The binder, an antibody Fv, covers a helical surface on a Sel1 repeat family protein from Arundo donax, where exposed hydrophobic side chains lie among charged ones. All structures and binding outcomes described here are computational predictions from a model, not experimental measurements.

The target sequence is: MYNISLCYNFGEGLAHDPVRAKKWLQLAADCGHKKALYECGIKLCAAGDKVKSLTYLELATRRGETAAAHMRDVIIESLSVANAQRALSDADKWKPRALHPRR

The starting design is: VH: EVQLLESGGGLVQPGGSLRLSCAASGFTIGSYSMNWVRQAPGKGLEWVSSISGRSGTTYYADSLKGRFTISRDNSKNTLYLQMNSLRAEDTAVYYCARLGSLEDGIWGQGTLVTVSS VL: QSVLTQPPSASGTPGQRVTISCTGTSSYIEVILDVSWYQQLPGTAPKLLIYGNNKLASGVPNRFSGSKSGTSASLAISGLRSEDFADYYCGTDYRLPPAYVFGGGTRLEIK

Predicted complex (target, then binder):
């Protein structure tokens, strides 16, 4: 899933397709892939959703993506105490999901 | 009111060392990512190093080749840059800064480091 | 290679509006994180103008504005004044490895 997201994102072996890259990236993140969690967190920050970004970056950091720790700290500094606590609480409750074929 | 004040710059010979200090007031330095930024005469801004607020993780520009060390002493509310094996191309004004997405991001006034025989 | 590209110079006349671009130079799949803009008057330290892509720093007049779209950010200055003669830098957190990065700077001349 993560490697397929990279192929669409950079146009390597597949046509460049940002929409499909995003879908594969999210699936990898839902399964707990640490680099996918980091990338999702970065994209959420860039889109302005810093609370959800912090949740993803905390999850990536806990799963050993040490590069995520810097951005996590930057985002915590920009949030209210309540919003940061909510994001970290969501990380505490988060569980990886099995991939389920649907409809 | 937040303030940053750099010190420790000066004239040094190639191969020498300096330690820069940045005293912070009006905020707790350990709660924020802190940065060193330099500017060679007539040139643009160049990020040098940062230390993450919460984690204390350090990062460096590749051009430094391991010659500089960022650190902080939270009990003194002070940021440091240890610079070793100095070269002529390290001649610059060195700023400490709280960068990024904060309304009150702040720069010090800078301290000049001159590396010359 | 520079991650953020700015034009090296810009110019305008008093009262005019000018924009300064800041573009990510990695693959177009990359996104720029929150962009800040800094003003450096001659002989002075930089100061923050814009944070969070489009938010004014304390004490900055609202004739300064910022925007971001995709891999590109823009600083706009309306009602140009002679005091706006300065160098302008964009900056953002760089994602791999984690670091901060500045654009090359834009010298704004007021004619």

Binder residues carry H: or L: for the heavy or light chain, target residues have no prefix, and numbering is sequential along each chain. Initially, the heavy chain meets Asp73 and Glu77, the light chain covers Ile42, Met71 and Val74, and both touch His70. Each mutant is built on the running best and compared with it.

The first mutant changes H:Thr57, which has no steady contact, to Asn, and H:Leu102, which rests against Glu77, to Arg. By the model it is more likely to bind, and both mutations are kept. In a shifted pose, H:Asn57 grazes Ala69, while H:Arg102 still lies against Glu77 and hydrogen-bonds to its backbone. A long, positive side chain plausibly suits this acidic spot.

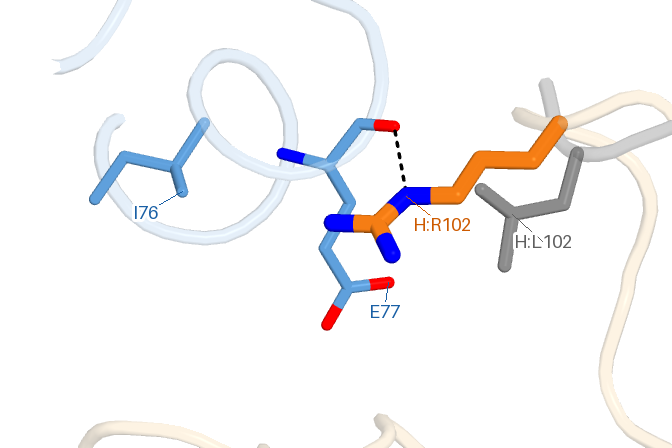
H:Leu102 to Arg beside Ile76 and Glu77, with the old binder laid onto the new pose, the old side chain gray, the new orange and target residues blue. Each close-up shows one of several predicted models, with close polar atoms joined by dashes; some don't hold up in repeat predictions, and the text doesn't count them.

H:Arg54 forms a salt bridge with Glu58 and lies against Ile76, close to the like charge of Arg72. It becomes Met, together with L:Asp34 to Val and L:Tyr94 to Ile; the aspartate pairs with Lys50, and the tyrosine makes a backbone hydrogen bond with His70. The model rates binding less likely and cannot place the antibody with confidence. Removing salt bridges from both chains may be responsible.

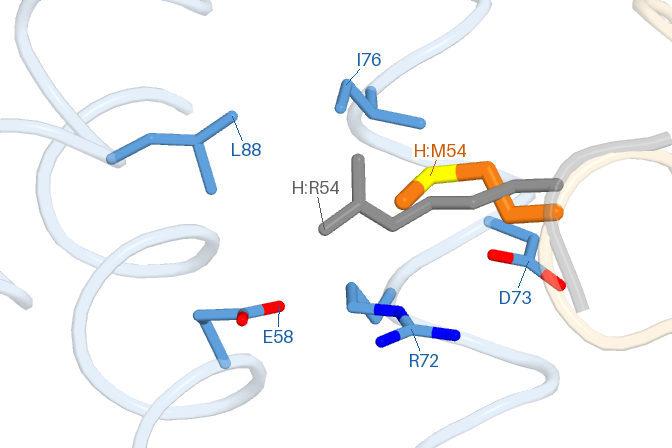
H:Arg54 to Met, with Glu58, Arg72 and Ile76.

Another mutant combines H:Arg54 to Gly, H:Tyr59 to His and H:Arg102 to Lys, altering the residues against Ile76, His70 and Glu77, respectively. Binding is predicted to be far less likely. No reliable pose emerges, so contacts cannot identify the cause.

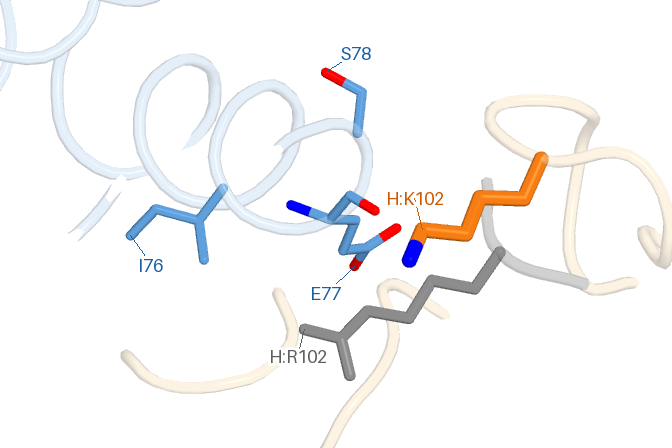
H:Arg102 to Lys, with Ile76, Glu77 and Ser78.

H:Gly53, which skims Glu77, becomes Ser, alongside H:Arg54 to Met and H:Tyr59 to Leu at the Glu58 and His70 contacts. This mutant is less likely to bind, by the model. The pose moves: the serine adds little, the leucine retains His70, and the methionine meets Asp73 and Ile76. That packing may not repay the lost salt bridge.

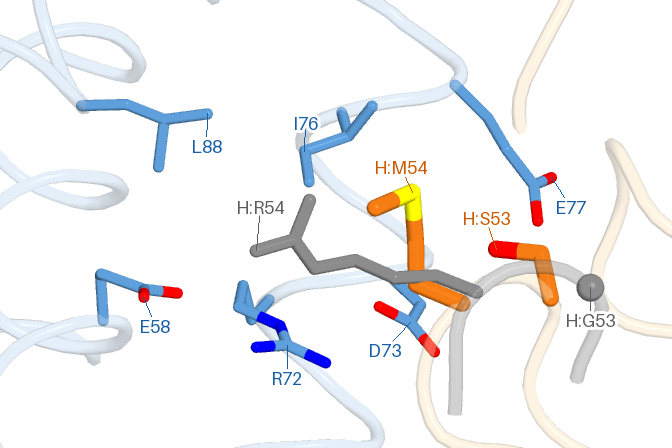
H:Arg54 to Met and H:Gly53 to Ser, near Glu58, Asp73, Ile76 and Glu77.

H:Ser55 to Pro and L:Asp93 to His replace a hydrogen-bond donor to Asp73 and a residue lying against Val74. The predicted likelihood of binding falls. Although the histidine adds contact with Met71, proline cannot donate the hydrogen bond, and H:Arg54 loses Glu58, suggesting a disturbed heavy-chain loop.

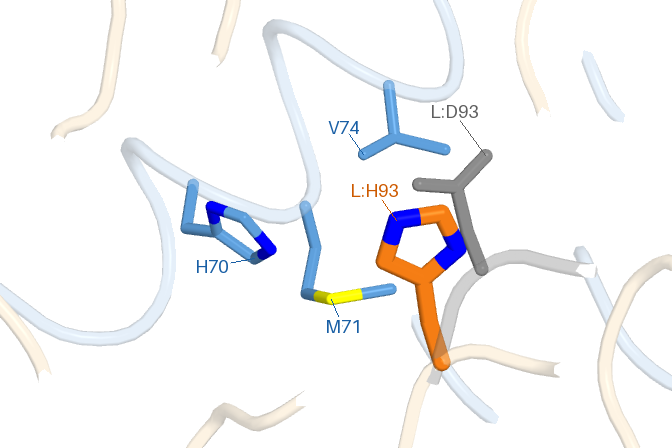
L:Asp93 to His, with His70, Met71 and Val74.

H:Ser52, also bonded to Asp73, becomes Asn, while L:Asp93 on Val74 and L:Arg95 on Ile42 and Met71 both become Met. The model judges the result less likely to bind. The asparagine bonds to Glu77 instead, and both methionines touch Val74. L:Leu33 loses Met71 and L:Tyr94 its bond to His70, so contacts seem to be exchanged rather than added.

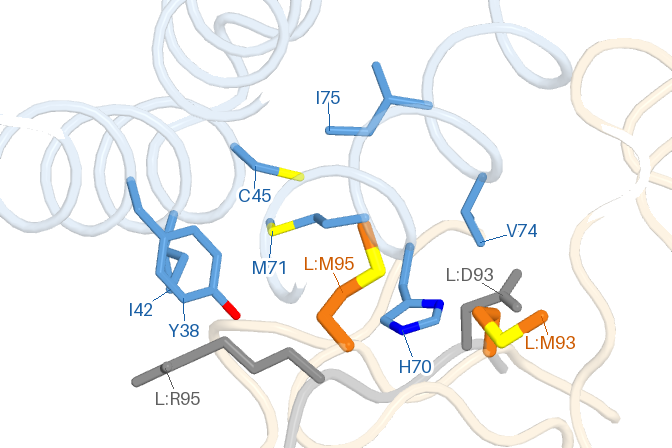
L:Arg95 to Met and L:Asp93 to Met, around Ile42, Met71 and Val74.

H:Ser55 to Glu and H:Arg102 to His alter the hydrogen-bond partners of Asp73 and the Glu77 backbone. The modelled chance of binding is about unchanged, and neither is kept. Both bonds disappear, but the histidine stays against Glu77 and the glutamate forms a salt bridge with Arg72, perhaps compensating.

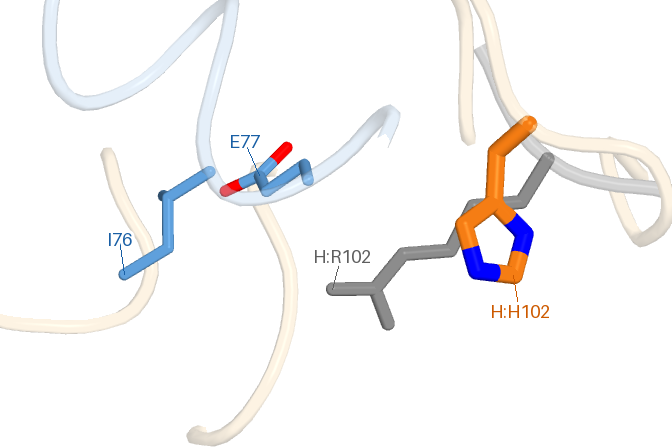
H:Arg102 to His, beside Ile76 and Glu77.

L:Arg95, against Ile42 and Met71, becomes Leu, and L:Leu96, without a steady contact, becomes Arg. Binding becomes more likely in the model, making this the running best. The leucine rests on Met71, and the arginine brushes Tyr38, Glu39 and Ile42. The swap may suit both sites, putting a nonpolar group on methionine and a positive charge near glutamate.

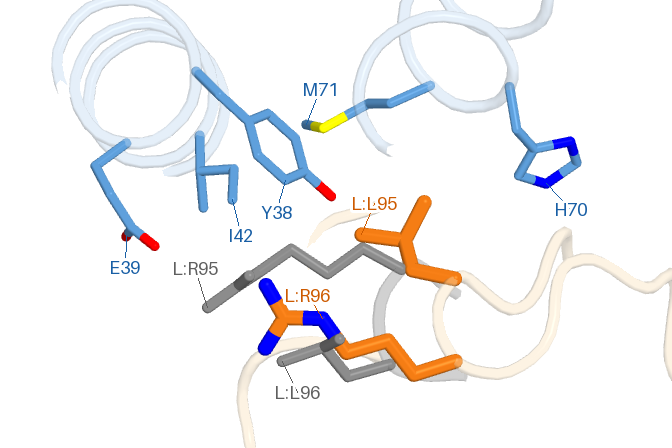
L:Arg95 to Leu and L:Leu96 to Arg, with Tyr38, Glu39, Ile42 and Met71.

L:Asp34 to Pro replaces the partner of Lys50, and L:Ala99 to Val enlarges a residue just touching His70. By the model, this mutant is much less likely to bind. The valine gains nothing and the proline makes no steady contact, leaving the broken salt bridge as a likely cause.

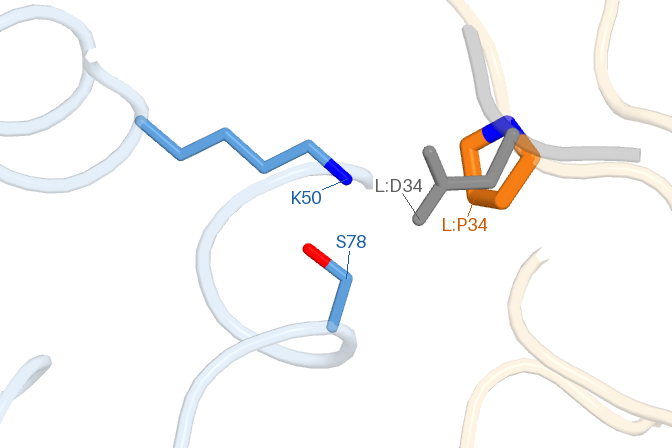
L:Asp34 to Pro, with Lys50 and Ser78.

L:Pro98, which sits against His70, changes to Gln, and its neighbour L:Ala99 to Thr. Predicted binding becomes far less likely. The glutamine retains His70 and bonds to the Ala67 backbone, but L:Ile32 loses Cys45 and Ala46, and L:Tyr94 its bond to His70. The rigid proline may help position the light-chain loops.

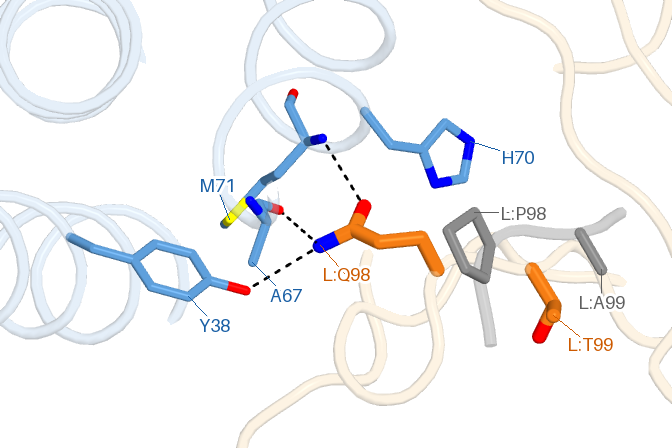
L:Pro98 to Gln and L:Ala99 to Thr, near Ala67 and His70.

H:Arg102, now bonded to the Leu79 backbone, becomes Tyr, while L:Ile29, marginally touching Ile42, becomes Val. The mutant is less likely to bind, according to the model. The tyrosine only grazes Glu77 and the valine has no steady contact, so reduced reach at either site could matter.

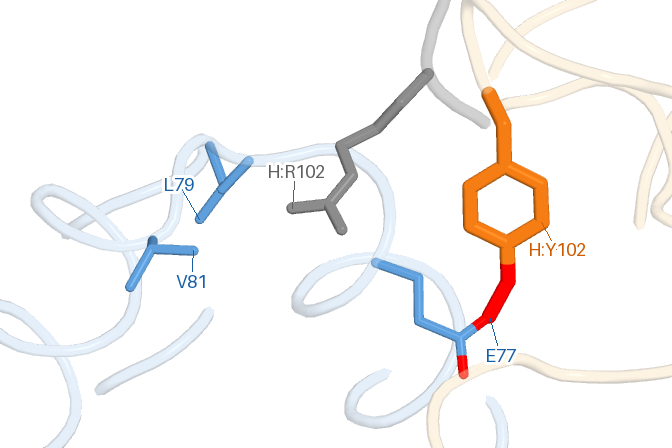
H:Arg102 to Tyr, with Glu77, Leu79 and Val81.

H:Arg54 to Trp, L:Asp93 to Met and L:Ala99 to Leu introduce hydrophobic groups at the Glu58, Val74 and His70 contacts. The model finds binding much less likely. The tryptophan retains Ile76 but not Glu58, the methionine spreads onto His70 and Met71, and the leucine adds nothing. H:Ser52 and L:Tyr94 lose hydrogen bonds, which the extra packing may not offset.

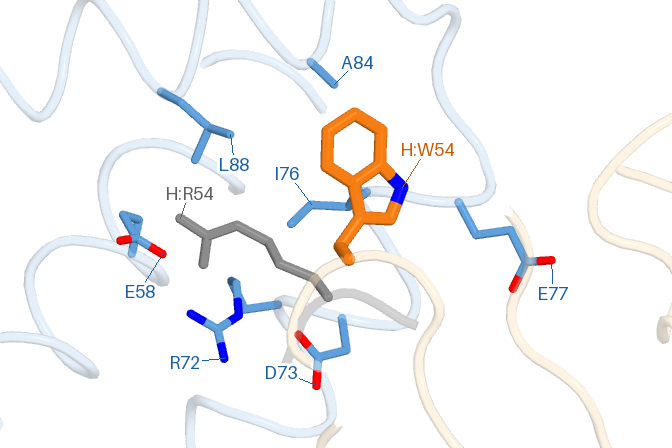
H:Arg54 to Trp, with Glu58, Arg72, Ile76 and Leu88.

H:Arg54, the partner of Glu58, next becomes Leu, with L:Ile32 to Leu at Cys45 and Ala46 and L:Leu33 to Glu at Val74. The computed likelihood of binding drops steeply. H:Leu54 lies against Arg72 and Ile76, but both new light-chain residues make only glancing contacts. A charge probably fits poorly on this hydrophobic patch.

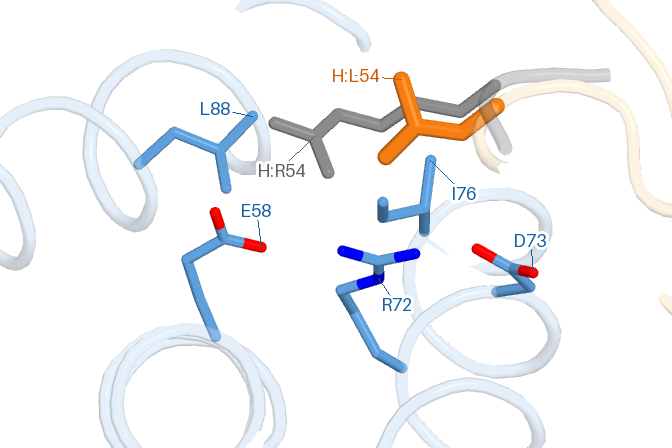
H:Arg54 to Leu, with Glu58, Arg72 and Ile76.

H:Ser55 to Tyr and L:Pro98 to Asn change residues that contact Asp73 and His70. The pair is far less likely to bind, by the model. The tyrosine lies on Arg72 and other heavy-chain residues bond to Asp73, but the asparagine leaves His70. L:Ile32 again loses Cys45 and Ala46, consistent with a structural role for the proline.

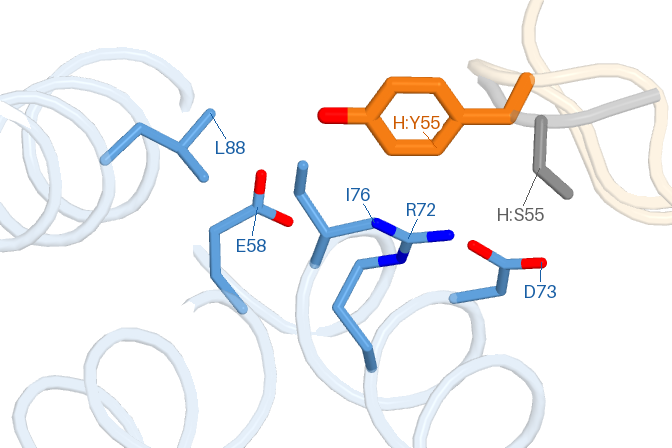
H:Ser55 to Tyr, near Arg72, Asp73 and Ile76.

H:Asn57, skimming Ala69 and Asp73, becomes Ile; H:Ser101, against Glu77, becomes Arg; and L:Asp34, paired with Lys50, becomes Asn. In the model, binding is less likely. The isoleucine only brushes Ala69, and the arginine gains a salt bridge with Glu77. That gain may be outweighed as the neutral asparagine gives up the Lys50 bridge and L:Ile32 loses its packing.

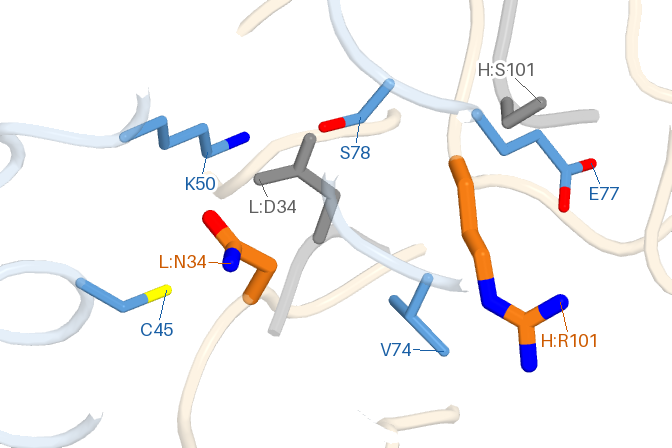
H:Ser101 to Arg and L:Asp34 to Asn, with Lys50, Val74 and Glu77.

H:Arg54 to Tyr, H:Ser101 to Gly and L:Ala99 to Glu alter the contacts with Glu58, Glu77 and His70. The model considers this mutant more likely to bind, and all three mutations carry forward. The tyrosine lies across Arg72, Ile76 and Leu88, the other two residues touch only lightly, and H:Tyr59 bonds to Asp73. Broader packing without charge repulsion may repay the lost Glu58 bridge. Relief of repulsion alone seems insufficient, since the earlier neutral replacements, all in combinations, bring no gain.

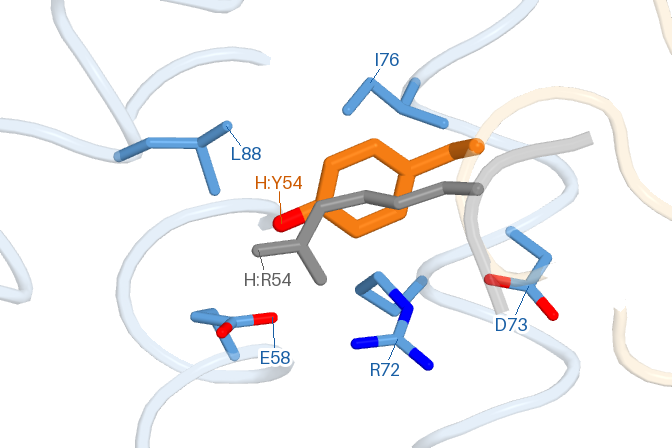
H:Arg54 to Tyr, with Arg72, Ile76 and Leu88.

H:Tyr54, on Arg72, Ile76 and Leu88, reverts to Arg, while L:Pro98 on His70 becomes Phe. Binding is much less likely by the model. The arginine regains Glu58 but loses Leu88 and again sits near Arg72, and H:Tyr59 loses its bond to Asp73. The phenylalanine retains His70, though it lacks the rigidity of proline. Either mutation could account for the decline.

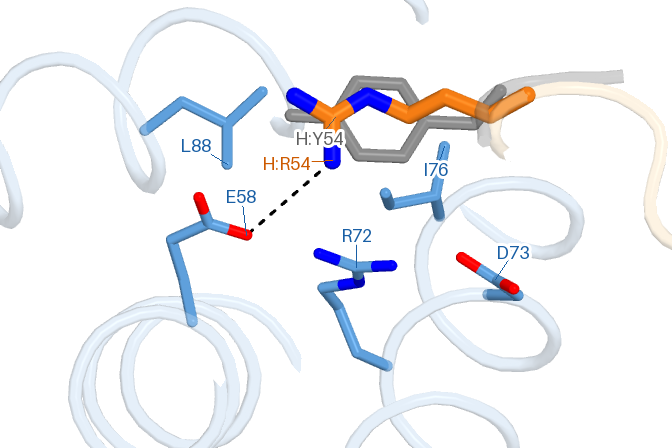
H:Tyr54 to Arg, with Glu58, Arg72, Ile76 and Leu88.

The best design overall carries H:Tyr54, H:Asn57, H:Gly101, H:Arg102, L:Leu95, L:Arg96 and L:Glu99. By the model it is far more likely to bind than the starting design, and its interface is confidently predicted.

Its sequence is: VH: EVQLLESGGGLVQPGGSLRLSCAASGFTIGSYSMNWVRQAPGKGLEWVSSISGYSGNTYYADSLKGRFTISRDNSKNTLYLQMNSLRAEDTAVYYCARLGGREDGIWGQGTLVTVSS VL: QSVLTQPPSASGTPGQRVTISCTGTSSYIEVILDVSWYQQLPGTAPKLLIYGNNKLASGVPNRFSGSKSGTSASLAISGLRSEDFADYYCGTDYLRPPEYVFGGGTRLEIK

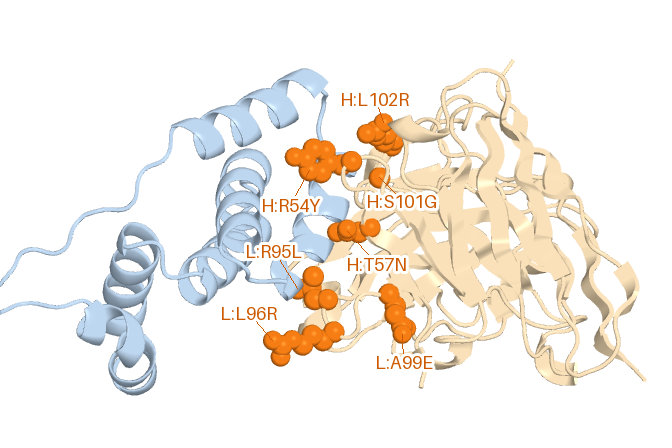
The final complex, with the target pale blue, the binder pale orange and side chains that differ from the start as orange spheres.

Because the mutations come in groups, individual preferences remain inferences. The predictions favor neutral hydrogen-bond donors around Asp73 (H:Ser55, H:Asn57 and H:Tyr59), with H:Ser33 and the long, positive H:Arg102 at Glu77. H:Tyr54 suits the surface formed by Arg72, Ile76 and Leu88, although the larger tryptophan shows no such benefit. On the light chain, they favor aliphatic L:Ile32, L:Leu33 and L:Leu95 over Cys45, Met71 and Val74, acidic L:Asp34 opposite Lys50, and rigid L:Pro98 against His70. Replacing that aspartate or proline, enlarging L:Asp93, or putting a charge at L:Leu33 is best avoided, as every mutant that does so is predicted to be less likely to bind.